Nanobody replacements against an FAD-binding FR-type domain-containing protein

Target, an FAD-binding FR-type domain-containing protein from Bacteria candidate phyla: MQKATLISKTFLNDQVIELKLKTEKLATQPGQRLFIHYLESETPLKRAYSIANEEQEGDFSIFTFLIKLIPGGLGSERLRIANEQTKFGLEGPNGHFLLKDTTNPKVFLSTGSGLAPCYRMAKEDKSGSQKRFFFSVSYAKDLFYGEEIKNLNIPETHISISREEVEGFEYGRINIDHIDFPAETEFYICGVPLMVKEFLTNLRARGYKNIFVEAY

Starting nanobody, numbered sequentially along the chain: QVQLQESGGGLVQPGGSLRLSCAASGFTVIILMMYWVRQAPGEGREWVSVIYWDGGETYYADSVKGRFTIARDNVKNTLYLLMDSLKSDDTAVYYCAAIGLDPVTGPMSVHWGQGTQVTVSS

Folding the sequences together gives this model.
């Protein structure tokens, strides 16, 4: 565990914050997670979060997290009121949901805060692979990172609002049934357990082999 | 602009009780939830309790659960913390905080009071 300083906290909507923590340089790969340690006088608390972005500032790393806040959650309530004096630690990296080093076509499928690892993977993939990017939230008010996703410059980018019809966005759940992907296509799927299970089951039934998932 | 004013702190013996108050005024934002947060000497700020303003749901840190009660008076726009079975470890400055939503622009923000000292000493 190494000490970390909060340098930015932004409420992206009523459920999700963007948290930026600065720490001594730490090497990580797209898809990895870090434990955030909540360093207080109480019983120690830590929670694992996928890294959405990594930046460097001199001898320091700046990690960006997209965190869904749970009412009454011990970590969530601390984060809502956290500031630059709040004491944090970082531990890791860890996790097995990793971007593969291939030139195979890549499809990223995410919901809610599951965007974090998929966003970083898509941003950092330098393989020249053809990419498709799918992101879904329930309502327009839940949307975040719209401009950040657009700035990935992935021509096949689909943002859907599953429970609300909104101009400029796809309506309903992510639907890839009509797309015939190459057999070697790699699927990176992160989000709510039901969504992850549905895509995994359907893609396996269609004969795809390279399916990588993380449920949150 | 939200103005938060705490009161009710003081010196109390172990096992004693206190009631803190936080008067809220000057709202230009919609209050979403309010907190009690404490800071002991040489330590970071420690979350104590929260009340969600609209639904009234309450949550507590493990260190105070069963001993402290957060409550609100919507008519007076006042937040309370009833502290029972006080221990020396409860000695701290207690802050009231609010998370508000700007009804026009929509950014959420955190607003802090000035704090009130609670000292638990034999």
């Amino acid at each position: 565990m190494q000490k970390a300083t909060l340098i930015s906290k932004t409420f992206l909507n009523d459920q999700v914050i963007e948290l930026k923590l600065k720490t001594e340089k730490l090497a990580t790969q797209p898809g990895q997670r870090l434990f955030i340690h909540y360093l207080e006088s109480e019983t120690p608390l830590k929670r694992a979060y996928s890294i959405a972005n990594e930046e460097q500032e001199g001898d320091f790393s700046i990690f960006t997290f997209l965190i869904k806040l749970i009412p009454g959650g011990l970590g969530s309530e601390r984060l809502r009121i956290a500031n630059e004096q709040t004491k944090f630690g970082l531990e890791g990296p860890n996790g097995h949901f990793l971007l593969k080093d291939t030139t195979n076509p890549k499809v990223f499928l995410s919901t809610g805060s599951g965007l974090a690892p998929c966003y970083r993977m898509a941003k950092e993939d330098k393989s020249g692979s053809q990419k498709r990017f799918f992101f879904s939230v329930s309502y327009a008010k839940d949307l975040f990172y719209g401009e950040e996703i657009k700035n990935l410059n992935i021509p096949e980018t689909h943002i859907s609002i599953s429970r609300e019809e909104v101009e400029g966005f796809e309506y309903g759940r992510i639907n890839i049934d009509h797309i015939d992907f190459p057999a070697e296509t790699e699927f990176y799927i992160c989000g709510v357990p039901l969504m992850v299970k549905e895509f995994l089951t359907n893609l396996r039934a269609r004969g795809y082999k390279n399916i990588f998932v993380e449920a949150y | 602009q939200v103005q938060l004013q705490e009161s009710g702190g003081g010196l109390v013996q172990p096992g004693g009780s206190l009631r803190l108050s936080c008067a809220a005024s000057g709202f230009t934002v919609i209050i979403l939830m309010m907190y009690w947060v404490r800071q002991a000497p040489g330590e970071g700020r420690e979350w104590v309790s929260v009340i969600y303003w609209d639904g009234g749901e309450t949550y507590y840190a493990d260190s105070v659960k069963g001993r402290f009660t957060i409550a609100r008076d919507n008519v007076k726009n006042t937040l309370y913390l009833l502290m029972d079975s006080l221990k020396s470890d409860d000695t701290a400055v207690y802050y009231c905080a609010a998370i508000g939503l700007d009804p026009v622009t929509g950014p959420m923000s955190v607003h802090w009071g000035q704090g009130t000292q609670v000292t638990v000493s034999s």

All structures and binding effects here are computed predictions, not measurements.

1. The binder replacements W53->V/M108->I are predicted to be severely damaging. In the baseline, M108 in CDR3 rests against target F11, while W53 in CDR2 has no stable partner. The candidate cannot be placed reliably on the target, so the cause is unresolved and the starting design remains the baseline.

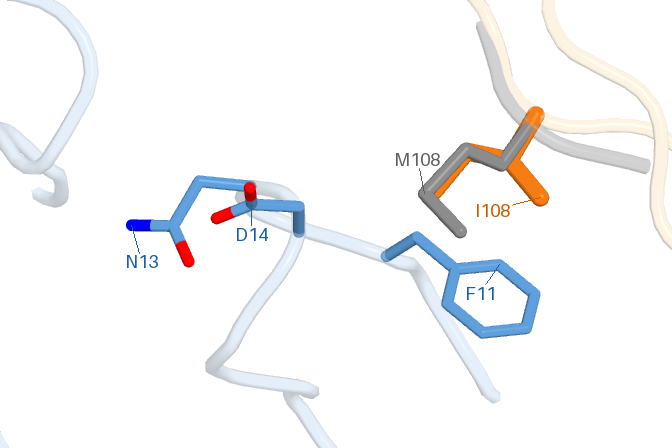
M108->I overlaid on the baseline pose near target F11, N13 and D14, with the old side chain gray, the new one orange and target residues blue. Here and below, any dashes link polar atoms that lie close in one sampled model; the description keeps to bonds found in a majority of the models.

2. Predicted affinity falls sharply with Y35->V/Y52->D. Binder Y35 in CDR1 and Y52 in CDR2 both hydrogen-bond to E77 on a target helix, and Y52 also bonds to target R80. No dependable binding mode remains, plausibly because both rings and their hydroxyls are gone and an acid now faces E77.

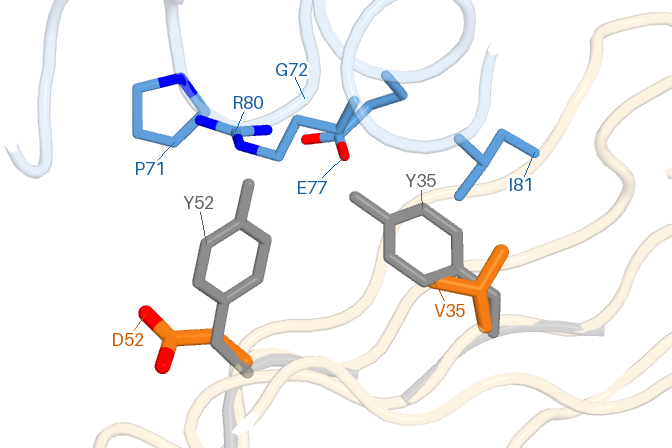
Y35->V/Y52->D on the baseline pose, with target P71, G72, E77, R80 and I81.

3. D54->G/M108->I is a much poorer predicted binder. Binder D54 in CDR2 makes no persistent target contact, and the candidate's placement is uncertain. Glycine may loosen the loop, or isoleucine may sit differently on target F11, but neither replacement is tested alone.

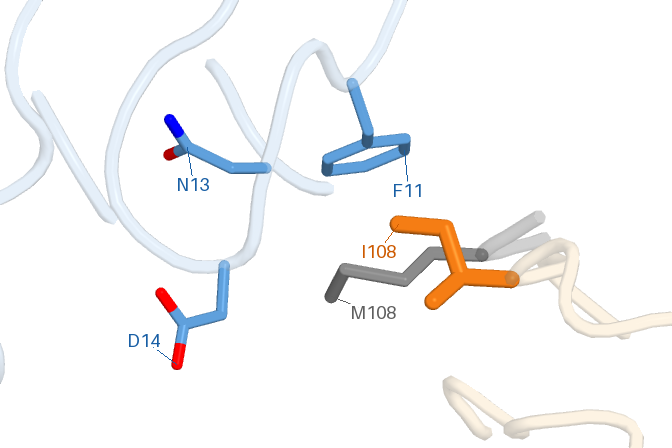
M108->I on the baseline pose, beside target F11, N13 and D14.

4. M33->D/M108->I is predicted to be highly damaging. Binder M33 in CDR1 lies against target R80. Aspartate could in principle pair with that arginine, but it is shorter and costly to bury. No credible complex emerges, and the accompanying replacement beside target F11 may also contribute.

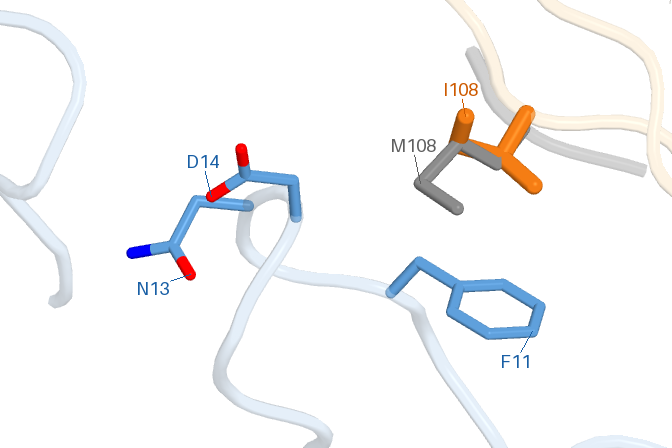
M108->I superimposed on the baseline pose, with target F11, N13 and D14.

5. With Y52->V/Y59->W, predicted affinity falls steeply. Both CDR2 tyrosines touch target loop residue P71, and Y59 also covers G72. Valine cannot supply the side-chain hydrogen bonds of Y52, and tryptophan may crowd the loop. Either could explain the lack of a reliable pose.

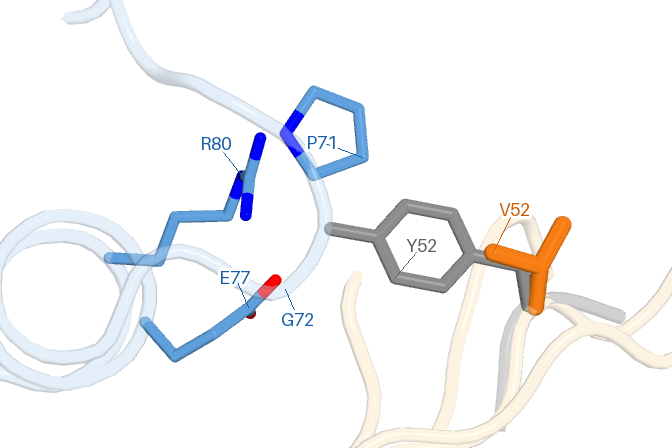
Y52->V on the baseline pose, with target P71, G72, E77 and R80.

6. M33->D/Y52->T gives a far poorer predicted binder. Both original side chains meet target R80, and without them the binding mode is undefined. Threonine keeps a hydroxyl, but probably lacks the reach to bond with target E77 and R80.

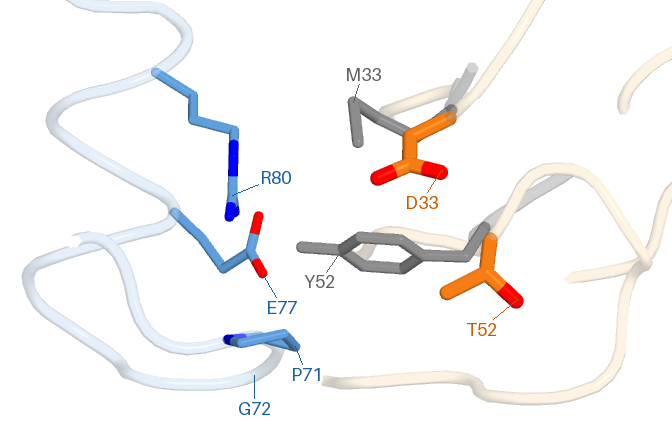
M33->D/Y52->T overlaid on the baseline pose, with target P71, G72, E77 and R80.

7. Y35->M/V110->Q is predicted to be very damaging. Binder Y35 nestles among target E77, R80 and I81, while V110 in CDR3 touches F11 on a target strand. Methionine gives up the hydroxyl, and glutamine brings a polar amide to a nonpolar contact. Both may contribute to the uncertain placement.

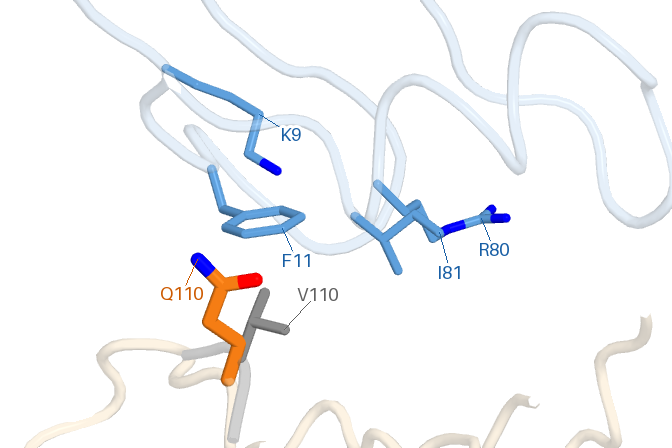
V110->Q on the baseline pose, with target K9, F11, R80 and I81.

8. Predicted affinity falls heavily for Y35->R/V110->I, and no trustworthy pose results. Arginine might complement target E77, but it would also approach the positive charge of target R80. Isoleucine beside target F11 is chemically the milder replacement, though its effect is not isolated.

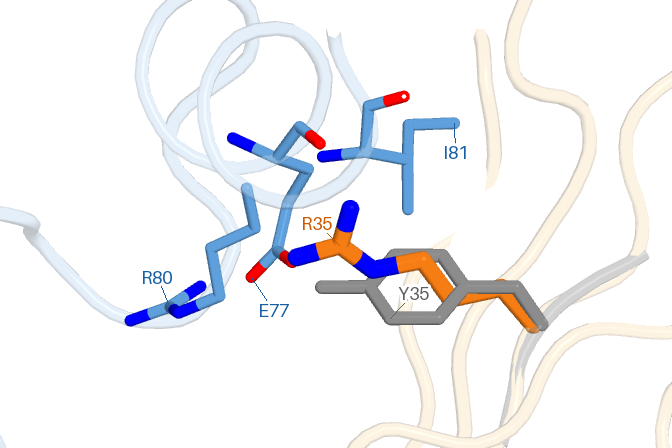
Y35->R on the baseline pose, facing target E77, R80 and I81.

9. I30->T/I99->E is a much poorer predicted binder. Binder I30 in CDR1 has no regular partner, whereas I99 in CDR3 leans on target R80. The candidate finds no convincing orientation. Together with candidates 4 and 6, this hints that nonpolar packing suits R80 better than an added acid.

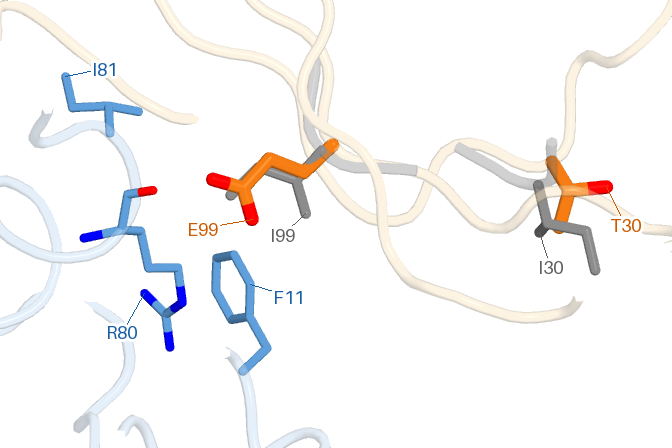
I30->T/I99->E on the baseline pose, with target F11, R80 and I81.

10. Y35->W/Y52->D is predicted to be strongly damaging. Tryptophan keeps binder position 35 aromatic, but is bulkier and lacks the hydroxyl that bonds to target E77. With no reliable complex, and Y52->D shared with candidate 2, tryptophan's own effect stays unknown.

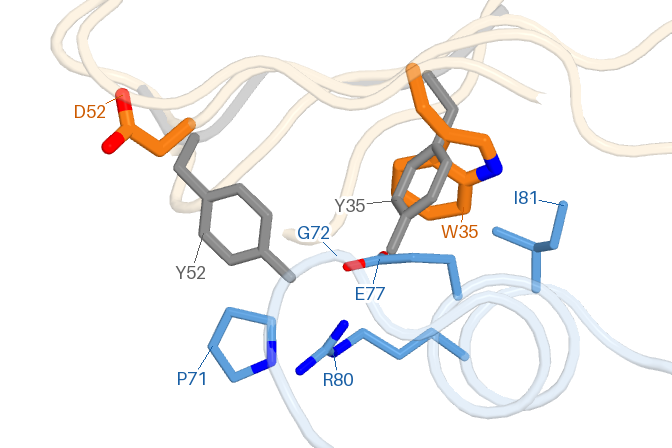
Y35->W/Y52->D on the baseline pose, with target P71, G72, E77, R80 and I81.

11. Predicted affinity rises with L101->R/S109->T. Neither original CDR3 residue engages the target consistently. R101 now forms a salt bridge with target loop residue D14, while T109 remains without a steady partner. The new charge pair is the likeliest explanation, although the replacements are not separated. Both enter the baseline.

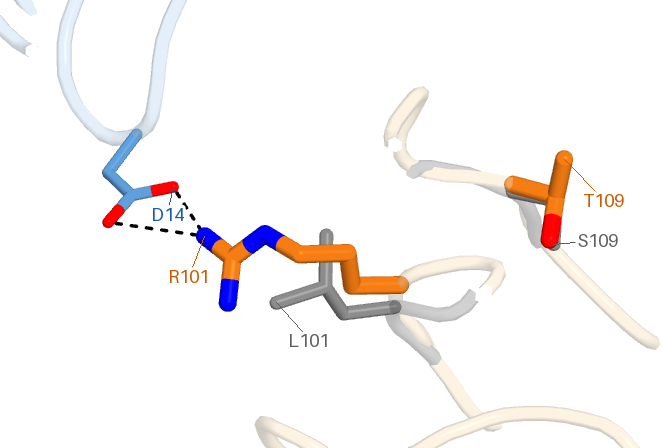
L101->R/S109->T with target D14.

12. W53->L/P107->R is predicted to be advantageous. Neither binder position, in CDR2 and CDR3 respectively, holds a lasting target contact before or after. Elsewhere, binder I99 gains packing against target F11. The loops may settle differently, but direct contacts do not explain the gain. This candidate becomes the baseline.

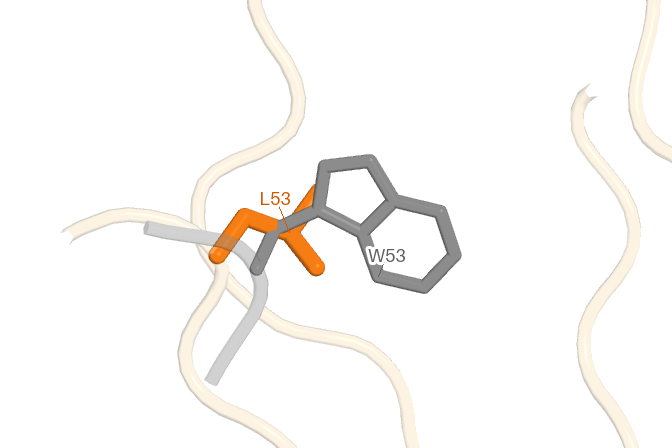
W53->L, with no target residue near enough to draw.

13. Y35->R/R101->S is a far poorer predicted binder. In this baseline, Y35 hydrogen-bonds to both target E77 and R80, and R101 pairs with target D14. Removing the tyrosine and the CDR3 charge together probably weakens separate anchors, leaving no dependable pose.

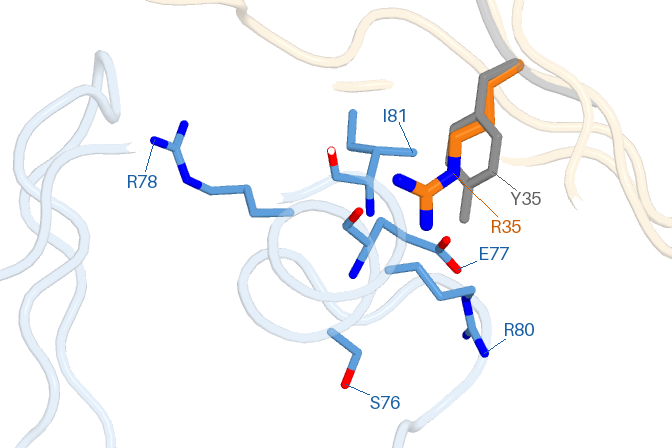
Y35->R on the baseline pose, with target S76, E77, R78, R80 and I81.

14. M33->L/L53->V is predicted to be tolerated, with essentially no change. Leucine takes over methionine's packing against target R80, suggesting that another hydrophobic side chain of similar size serves there. Binder position 53 still has no steady partner. The baseline is kept.

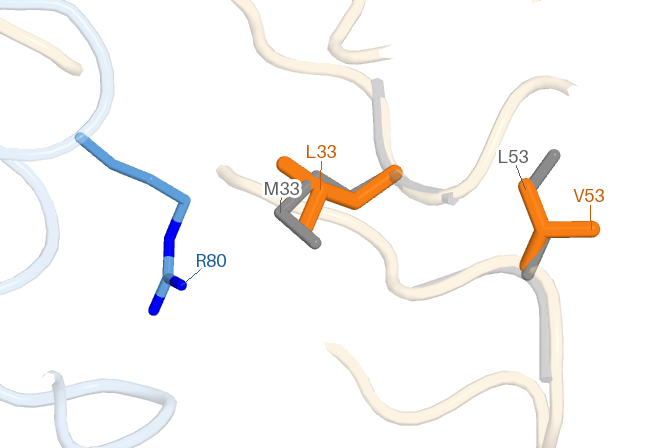
M33->L/L53->V with target R80.

15. Predicted affinity holds about level with L53->V/M108->I, which is not carried forward. Binder I108 touches target F11 and also D14, while binder I99 loses its F11 contact. Candidate 1 carries the same V53 and I108, so their effect appears to depend on background, perhaps cushioned here by the intervening CDR3 replacements.

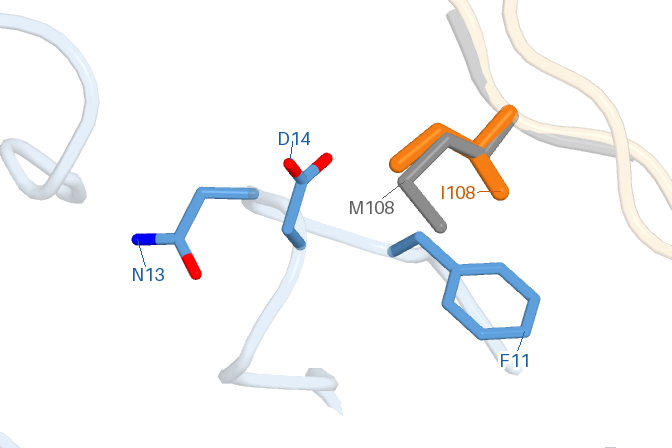
M108->I with target F11, N13 and D14.

16. L32->V/Y59->K is predicted to be severely damaging. Binder L32 in CDR1 only grazes target D14, whereas Y59 lies against target P71 and G72. A flexible, charged lysine may substitute poorly for a flat ring there, but the candidate's pose is uncertain and valine may share responsibility.

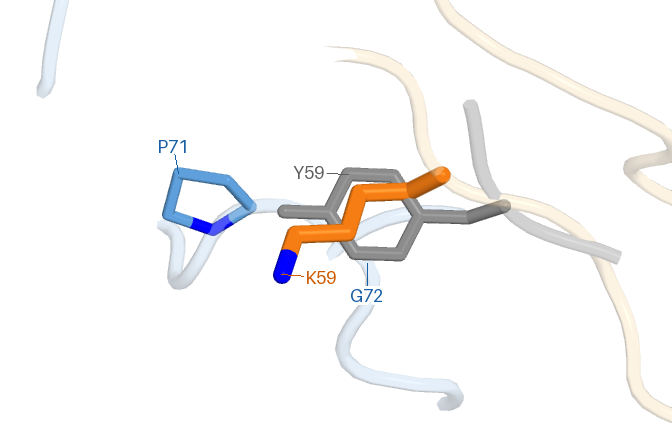
Y59->K with target P71 and G72.

17. R101->Y/V110->S is a poorer predicted binder. Tyrosine loses the salt bridge to target D14, and serine loses the packing against target F11. Binder V50 and Y52 also stop packing against target E77, binder W47 trades target L74 for I81, and binder M108 picks up target N13. These new contacts apparently do not compensate.

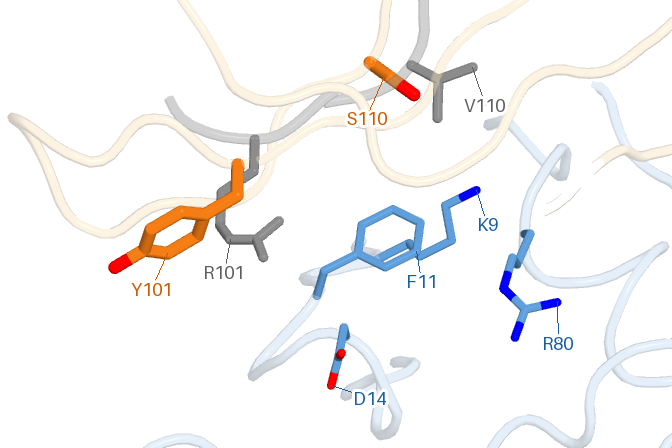
R101->Y/V110->S with target K9, F11, D14 and R80.

18. Predicted affinity falls sharply with V50->M/R101->K. Lysine still pairs with target D14, and methionine in CDR2 still touches target E77. However, binder Y52 loses its hydrogen bond and packing with E77, and framework W47 loses target R78. The longer methionine may disturb its neighbours, though a contribution from lysine cannot be excluded.

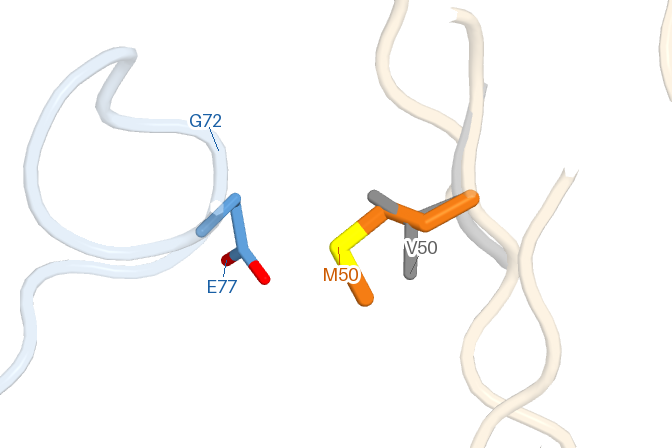
V50->M with target G72 and E77.

The best design is candidate 12, which carries W53->L/L101->R/P107->R/S109->T. It is a far better predicted binder than the start, with a confidently modelled interface.

Final sequence: QVQLQESGGGLVQPGGSLRLSCAASGFTVIILMMYWVRQAPGEGREWVSVIYLDGGETYYADSVKGRFTIARDNVKNTLYLLMDSLKSDDTAVYYCAAIGRDPVTGRMTVHWGQGTQVTVSS

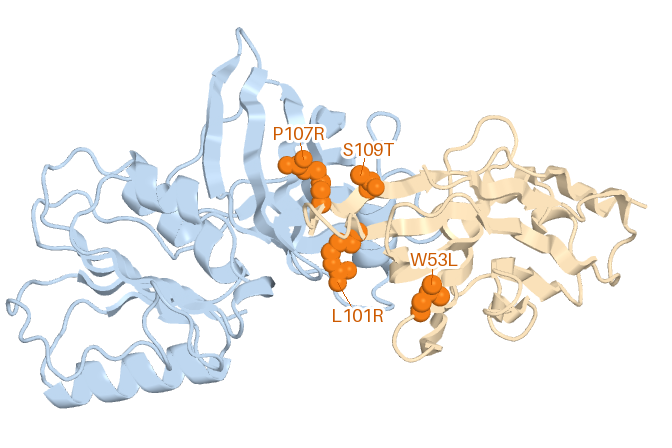
The final complex, with the target pale blue, the binder pale orange and side chains that differ from the start as orange spheres.

The predictions favor tyrosines at binder positions 35 and 52, which combine packing with hydrogen bonds to target E77 and R80, and at 59, against target P71 and G72. Hydrophobic binder residues surround them: methionine or leucine at 33 against target R80, compact V50 against E77, and framework V37, W47 and W112 along the helical surface. At the edge, binder S63 and the G44 backbone hydrogen-bond to target E42 and E40 respectively, though no candidate alters these framework positions.

In CDR3, the favored pattern is nonpolar side chains at 99, 108 and 110 around target F11, with arginine at 101 reaching target D14. Because every candidate pairs replacements, individual preferences remain inferences. The predictions argue against replacing the interface tyrosines, placing acids at binder 33 or 99, making 110 polar, removing the charge at 101, or combining a longer residue at 50 with lysine at 101.